User: A helix in the DUF1659 domain-containing protein from Peptostreptococcus russellii carries a tyrosine, the lone aromatic residue in a site made mostly of strands. How does this nanobody meet that site?

Target: MANLEEKKVSLKIILNTGKIKNDKAVLETMTIKDINPTATDKDLYEIGNEIVKLQEFELVEMQKQENSSIESEE

Starting nanobody: QVQLQESGGGLVQAGGSLRLSCAASRSLSSFNAMNWYRQPPGMQRELVATITSIGITKYADSVKGRFTISRDRARNTVYLQMNSLKPEDTGVYYCNALVLTEDLKYGDLYWGQGTQVTVSS

Co-folded model of the target and the binder:
Amino acid sequence: MANLEEKKVSLKIILNTGKIKNDKAVLETMTIKDINPTATDKDLYEIGNEIVKLQEFELVEMQKQENSSIESEE
Amino acid sequence: QVQLQESGGGLVQAGGSLRLSCAASRSLSSFNAMNWYRQPPGMQRELVATITSIGITKYADSVKGRFTISRDRARNTVYLQMNSLKPEDTGVYYCNALVLTEDLKYGDLYWGQGTQVTVSS
Repeated sequence: MANLEEKKVSLKIILNTGKIKNDKAVLETMTIKDINPTATDKDLYEIGNEIVKLQEFELVEMQKQENSSIESEE
Repeated sequence: QVQLQESGGGLVQAGGSLRLSCAASRSLSSFNAMNWYRQPPGMQRELVATITSIGITKYADSVKGRFTISRDRARNTVYLQMNSLKPEDTGVYYCNALVLTEDLKYGDLYWGQGTQVTVSS
């Protein structure tokens, strides 16, 4: 189990704006930072889904991003 | 190479139903989202329905309660069940697959040929 004080969790919500540029879909990414590291994947899914319900744009994907420090010893 | 082939379009009376199919040449797991778009006569394409790789669906307000997007992963096929059809639903319906680019600002789009849906009054 990683040290909770050093673990950072973010939720990315990737939305399709409906615009097309150079034959590609134009996307918008929302990032919810500083989520409690003890949150489960189910918790993140539920949070993300509620946010998506408030958006005009269509969901493409939700991503969990975790960053952790690697500690050196002395 | 991604190839998408729609089928199931046709002429139907108002109040009727049609089921569109979209067969993909790859596993559906290779796409981040599958979409149905439509292009009414003389208008721009509009997004009608989406289903994400994890099964979350969303619909345009104009079709909510009448249209259902679904998939069969074993057959690499996405469906659009269209009920209670209205003349304003007339148009060319396109299947579309979206694959995220690395920077997450754009998605590569793959389109089918389209299938005509005509709803007579």

Reply: All structures and binding outcomes here are computed predictions, not measurements. Numbered sequentially along each chain, that tyrosine is target Y45, and the binder's CDR2 loop covers it and target E58 to V60. CDR3 forms backbone hydrogen bonds with target A25 and L27.

User: Is the T52→I/L104→Q/G107→A candidate a stronger or weaker binder than the starting nanobody?

Reply: Stronger, by prediction, so it becomes the working design. Binder I52 keeps threonine's contacts with target L59 and V60 and reaches E61. Q104 lies against target I14 as leucine does, adding a hydrogen bond to K12. A107 keeps the backbone bond to target A25, and its methyl meets L27. Any of these could contribute.

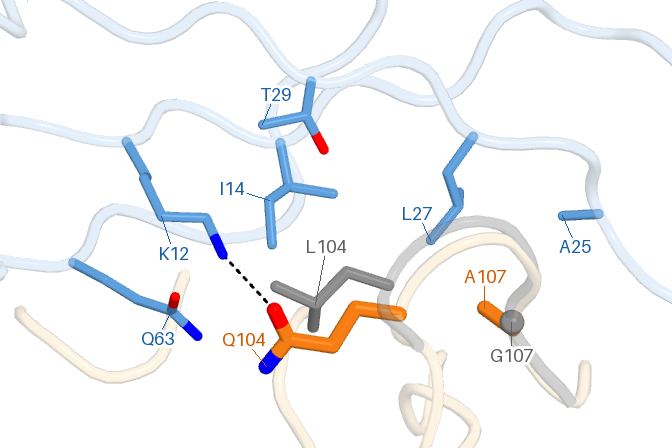
L104→Q and G107→A, old side chains gray and new ones orange, with target K12, I14, A25 and L27 in blue. Throughout, dashed lines are the polar contacts of just the one model drawn; some don't hold up in repeat predictions, and the text doesn't count them.

User: After K105→Y/A107→L, how well does this binder bind?

Reply: Probably far less well, with no reliable placement predicted. Binder K105 and A107 normally pair with the backbone of target L27 and A25. Leucine may be too bulky for that close approach, though the tyrosine could also be responsible.

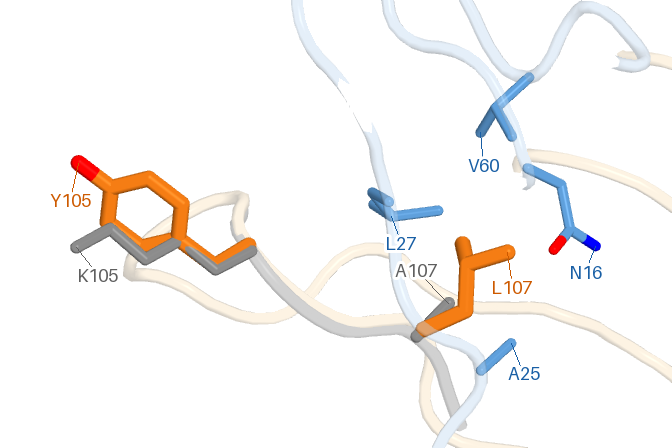
A107→L and K105→Y near target N16, A25, L27 and V60.

User: What does N32→G/K105→G do to the strength of the complex?

Reply: It is predicted to weaken it. Binder position 32 only grazes the target either way, and G105 keeps the backbone bond to target L27, but binder N35 and Y37 lose hydrogen bonds to target E58. Glycine's flexibility may loosen the loops.

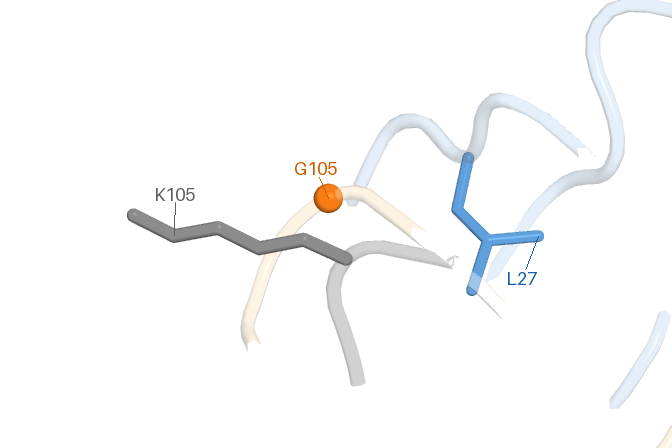
K105→G beside target L27.

User: Would I56→N/K58→D be preferred over the working design for engaging the target?

Reply: Yes, it is predicted to bind better, and both changes carry forward. Binder N56 gives up isoleucine's contact with target M62 but stays against Y45 and L59, hydrogen bonding to Y45 and N49. An amide plausibly suits those polar helix groups. Binder D58 loses lysine's bonds to the target backbone and sits near the like-charged target E58, so its contacts suggest no benefit.

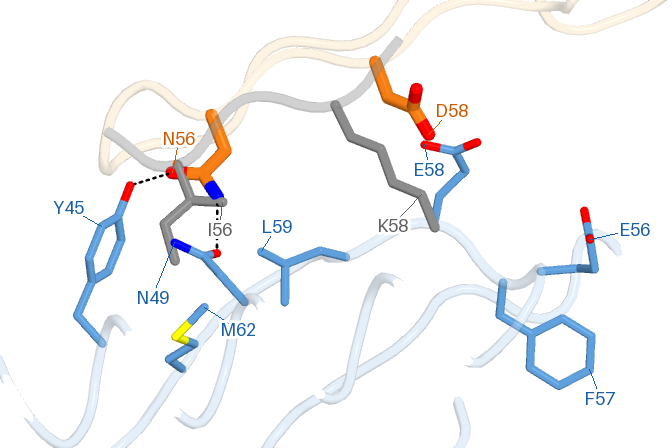
I56→N and K58→D among target Y45, N49, E58 and L59.

User: Does D58→H/A107→Y weaken binding?

Reply: Yes, sharply in the prediction, which finds no trustworthy arrangement. Histidine would remove the charge repulsion with target E58, so suspicion leans toward fitting a tyrosine where the binder's small A107 meets target L27. Neither change is tested alone.

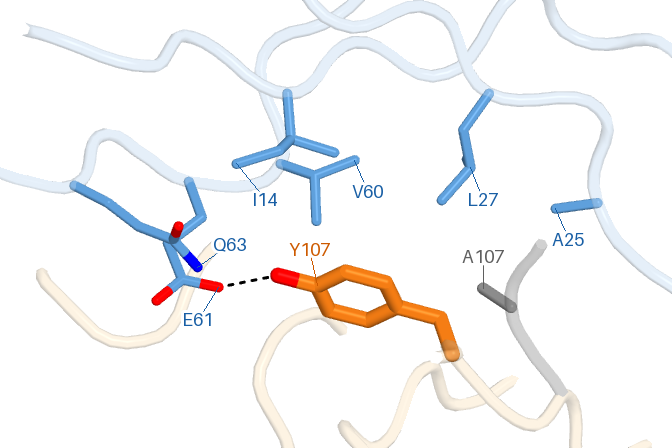
A107→Y with target I14, A25, L27 and V60.

User: Is Q104→F/D108→Y stronger or weaker than the working design?

Reply: Neither; predicted binding is about on par, and the working design stays. Binder F104 still touches target I14 and Q63, without the hydrogen bond to Q63. Y108 replaces a salt bridge to target K24 with packing. The rings may compensate for the lost polar bonds.

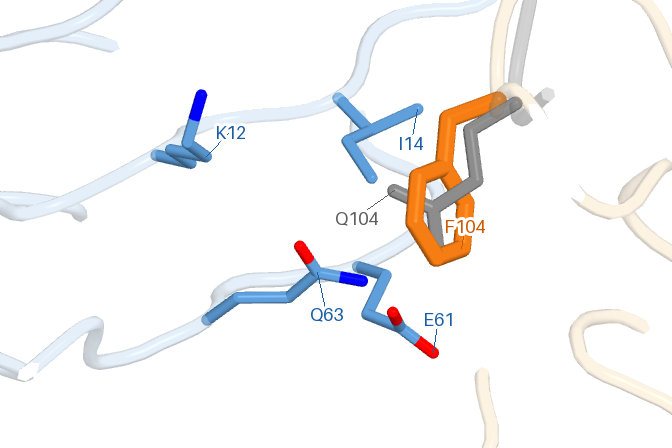
Q104→F near target K12, I14, E61 and Q63.

User: How well does the binder bind after L100→I/L109→Q?

Reply: Better than before, the prediction says, making this the working design. Binder I100 retains leucine's contacts with target I14, L27 and V60 and adds E61, while binder L98 eases away from V60. Q109 rests on target A25 just as leucine does. Isoleucine's branching may fit the hydrophobic patch better, but the changes share the result.

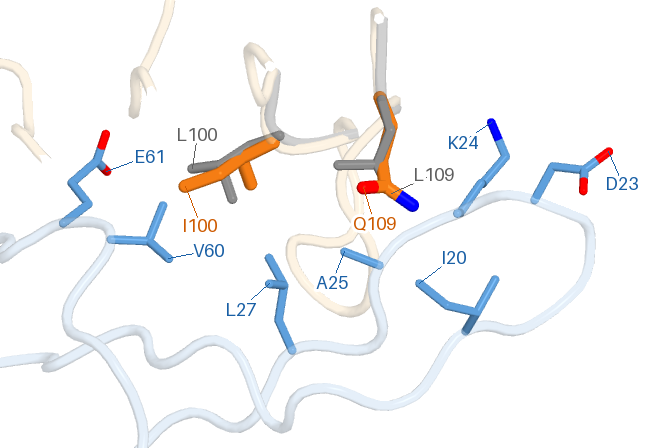
L100→I and L109→Q with target A25, L27, V60 and E61.

User: What does I52→E/L98→N/A107→D do to the complex?

Reply: It greatly weakens the modelled complex, leaving no dependable binding geometry. Binder L98 has little contact to lose, but I52 covers target L59 and V60, and A107 meets L27. Burying acids against those nonpolar groups is probably costly.

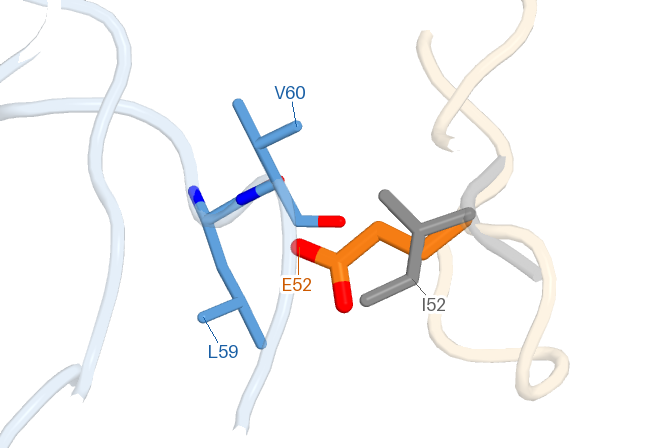
I52→E, laid onto the earlier design's pose, beside target L59 and V60.

User: Would D58→K/Q104→L be preferred for engaging the target?

Reply: No, the working design is expected to bind better. Binder K58 turns repulsion from target E58 into a salt bridge. L104, however, trades glutamine's contacts with target K12, Q63 and I14 for a backbone bond to T29, a loss that may outweigh the better charge pairing.

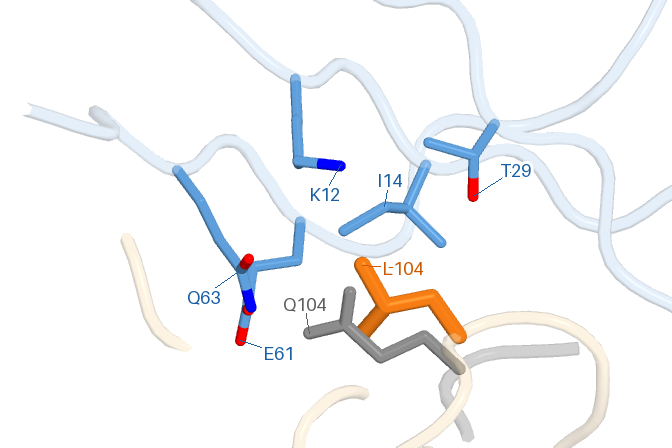
Q104→L among target K12, I14, T29 and Q63.

User: Does N32→S/L98→I weaken binding?

Reply: Yes, according to the prediction. Binder I98 makes firmer contact with target V60, but the shorter S32 loses asparagine's hydrogen bond to target E61. The added packing apparently does not make up for it.

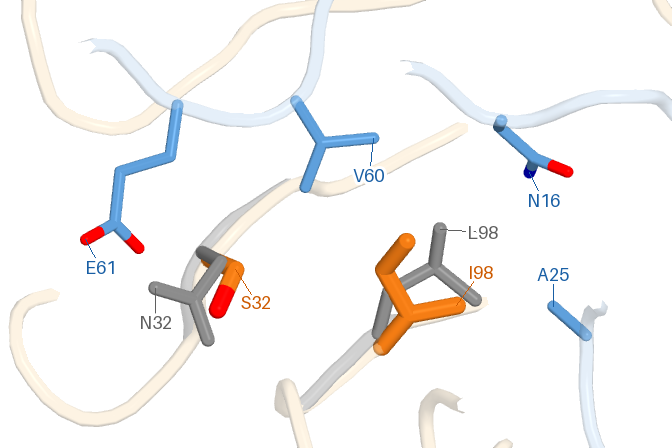
L98→I and N32→S near target N16, A25, V60 and E61.

User: Is the I52→G/K105→I candidate stronger or weaker?

Reply: Much weaker, as modelled. Binder I105 preserves the backbone bond to target L27, but G52 has no side chain to cover L59 and V60. Binder N56 also loses its hold on target Y45 and N49, suggesting that I52 helps seat CDR2.

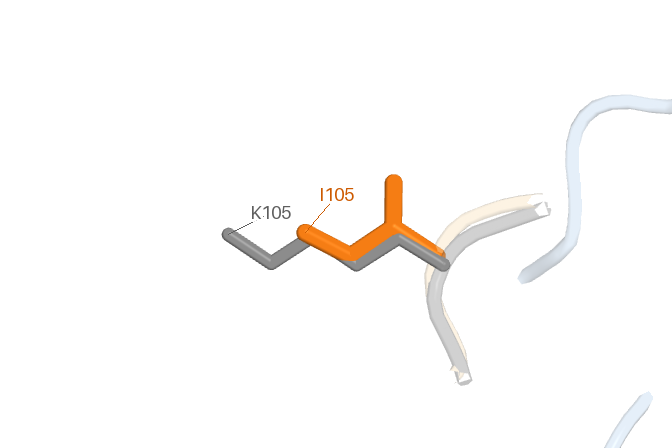
K105→I, with no target residue close enough to be drawn.

User: After N56→T/D58→N/Q109→L, how well does it bind?

Reply: Less well, going by the prediction. Binder N58 replaces repulsion with a hydrogen bond to target E58, and L109 still meets A25. T56 keeps the hydrogen bond to target Y45 but loses the one to N49, along with packing against Y45 and L59. Threonine may lack the necessary reach.

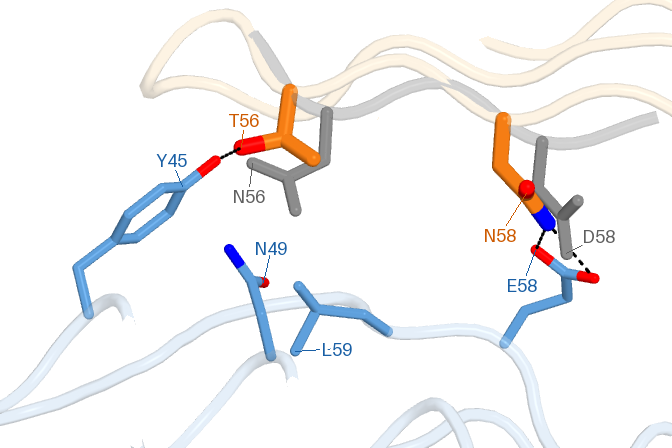
N56→T and D58→N with target Y45, N49, E58 and L59.

User: What does I54→A/K105→R do to the strength of the complex?

Reply: Nothing notable is predicted, and neither change is kept. Binder A54 gives up contact with target Y45 and M62, which therefore looks dispensable. R105 preserves both the positive charge and the backbone bond to target L27.

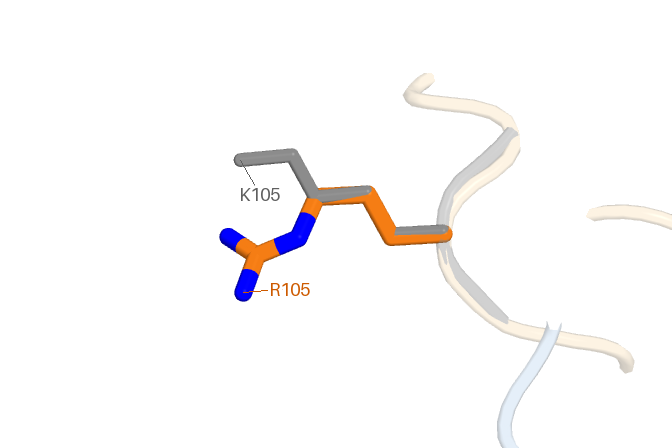
K105→R, with no target residue within drawing range.

User: Would I52→L/I100→F be preferred over the working design?

Reply: No, its computed binding is far worse. Both new residues touch the same target residues as before, so their own contacts do not explain it. Binder I54 leaves target Y45 and M62, and binder N56 loses target N49, hinting that the altered shapes displace CDR2.

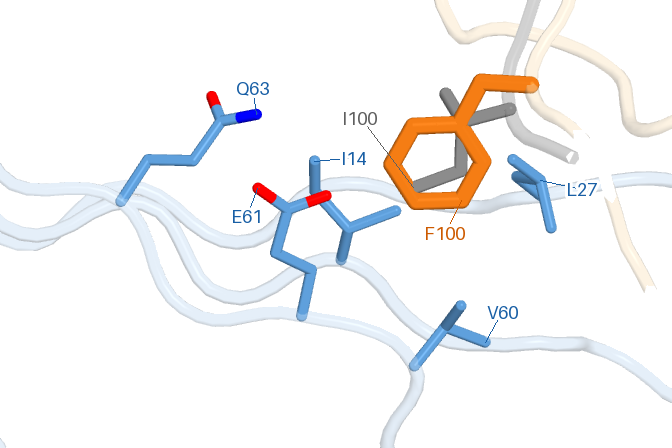
I100→F among target I14, L27, V60 and E61.

User: Does L98→P/K105→P weaken binding?

Reply: Yes, the predicted loss is large, and the binder's position becomes uncertain. Proline lacks a backbone amide hydrogen, so at binder 105 it could disrupt pairing with target L27. Binder L98 only skims the target, but proline there might distort the base of CDR3.

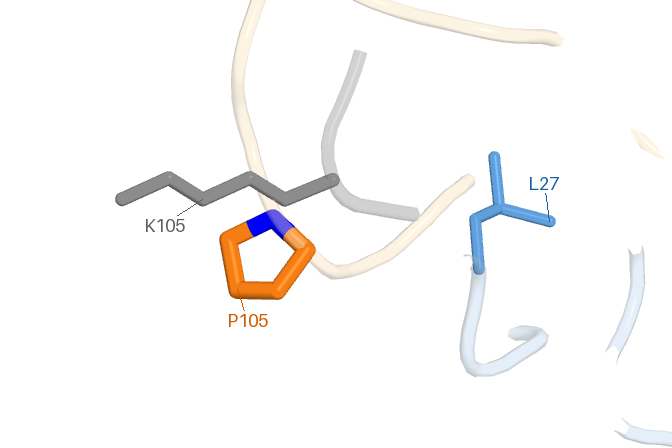
K105→P beside target L27.

User: Is T101→E/Y106→W/Q109→V a stronger or weaker binder?

Reply: Weaker, in the prediction. Binder E101 turns a glancing contact with target K24 into a salt bridge, W106 keeps tyrosine's contacts with target K21, K24 and V26, and V109 touches target K24 as well as A25. These contacts do not account for the decline.

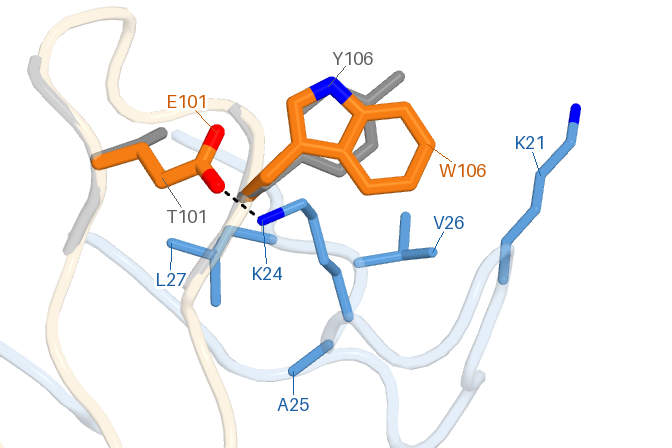
Y106→W and T101→E near target K21, K24 and V26.

User: How well does it bind after I100→S/Q109→Y?

Reply: It is expected to bind far less well. Binder Y109 stays on target A25 and gains a hydrogen bond to N16, but S100 merely brushes target L27, abandoning I14, V60 and E61. A small polar side chain probably leaves that hydrophobic patch unfilled.

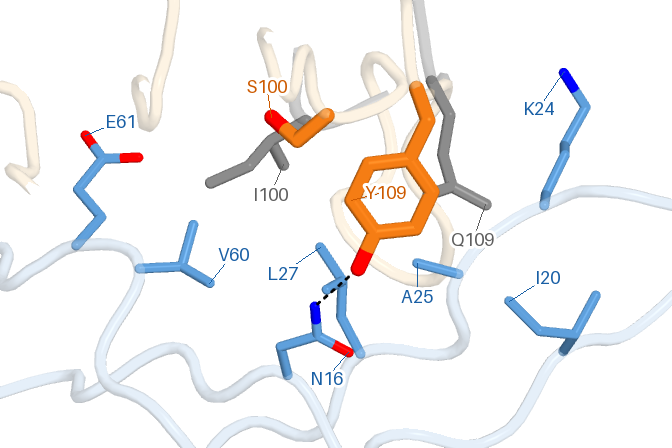
Q109→Y and I100→S with target N16, A25, L27 and V60.

User: What does A33→W/Q104→L/Q109→V do to the complex?

Reply: It weakens the predicted complex greatly. Binder W33 reaches target N16, L27 and V60, where alanine only grazes V60. Yet L104 loses hydrogen bonds to target K12 and Q63, V109 loosens from target A25, and binder N56 loses target N49. The large ring may wedge the surfaces apart, though the other changes could matter too.

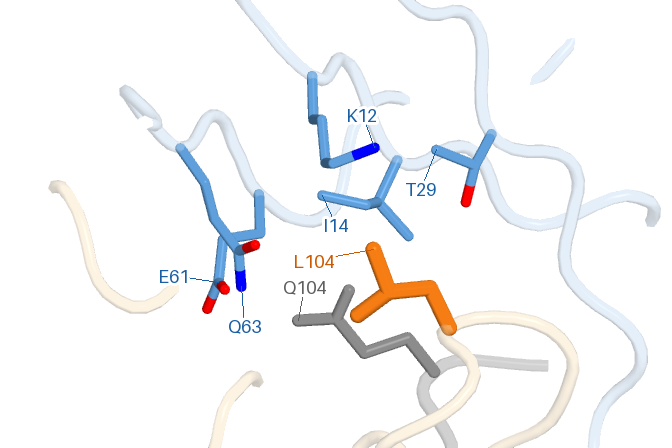
Q104→L beside target K12, I14, T29 and Q63.

User: Which design comes out best overall?

Reply: The one carrying T52→I/I56→N/K58→D/L100→I/L104→Q/G107→A/L109→Q. It is predicted to bind far better than the start, with a confidently modelled interface.

Its sequence: QVQLQESGGGLVQAGGSLRLSCAASRSLSSFNAMNWYRQPPGMQRELVATIISIGNTDYADSVKGRFTISRDRARNTVYLQMNSLKPEDTGVYYCNALVITEDQKYADQYWGQGTQVTVSS

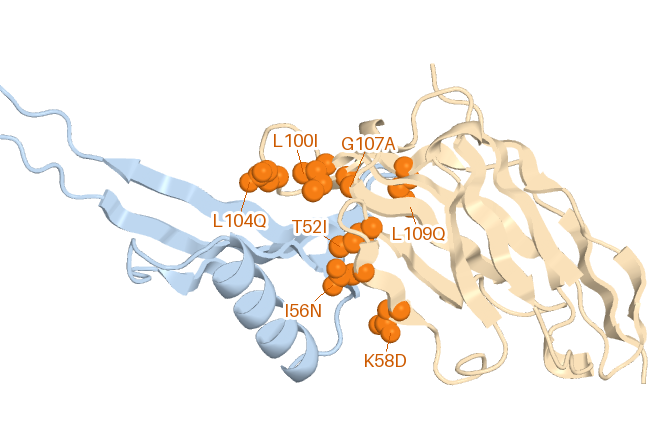
The whole final complex, target pale blue and binder pale orange, with side chains that differ from the start as orange spheres.

User: What does this target want from a binder?

Reply: Every candidate combines changes, so single-position preferences are inferences. The predictions favor a hydrophobic center of well-fitted side chains: isoleucine at binder 52 over target L59 and V60, and at binder 100 against target I14, L27 and V60. Beside it, they favor backbone pairing from binder 105 and 107 to target L27 and A25, with lysine or arginine at 105 and a small residue such as alanine at 107.

Around that center, they favor amides: binder N56 for target Y45 and N49, binder N32 for target E61, and binder Q104 for target K12 and Q63. Binder Y106 covers target K21, K24 and V26. There appears to be latitude at binder 54, and aromatics at 104 and 108 are tolerated together.

They disfavor candidates with bulk or charge at binder 107, glycine or an acid at 52, serine or phenylalanine at 100, or prolines in CDR3. An added salt bridge is no guarantee of better predicted binding, so preserving the central fit and backbone pairing looks like the safer priority.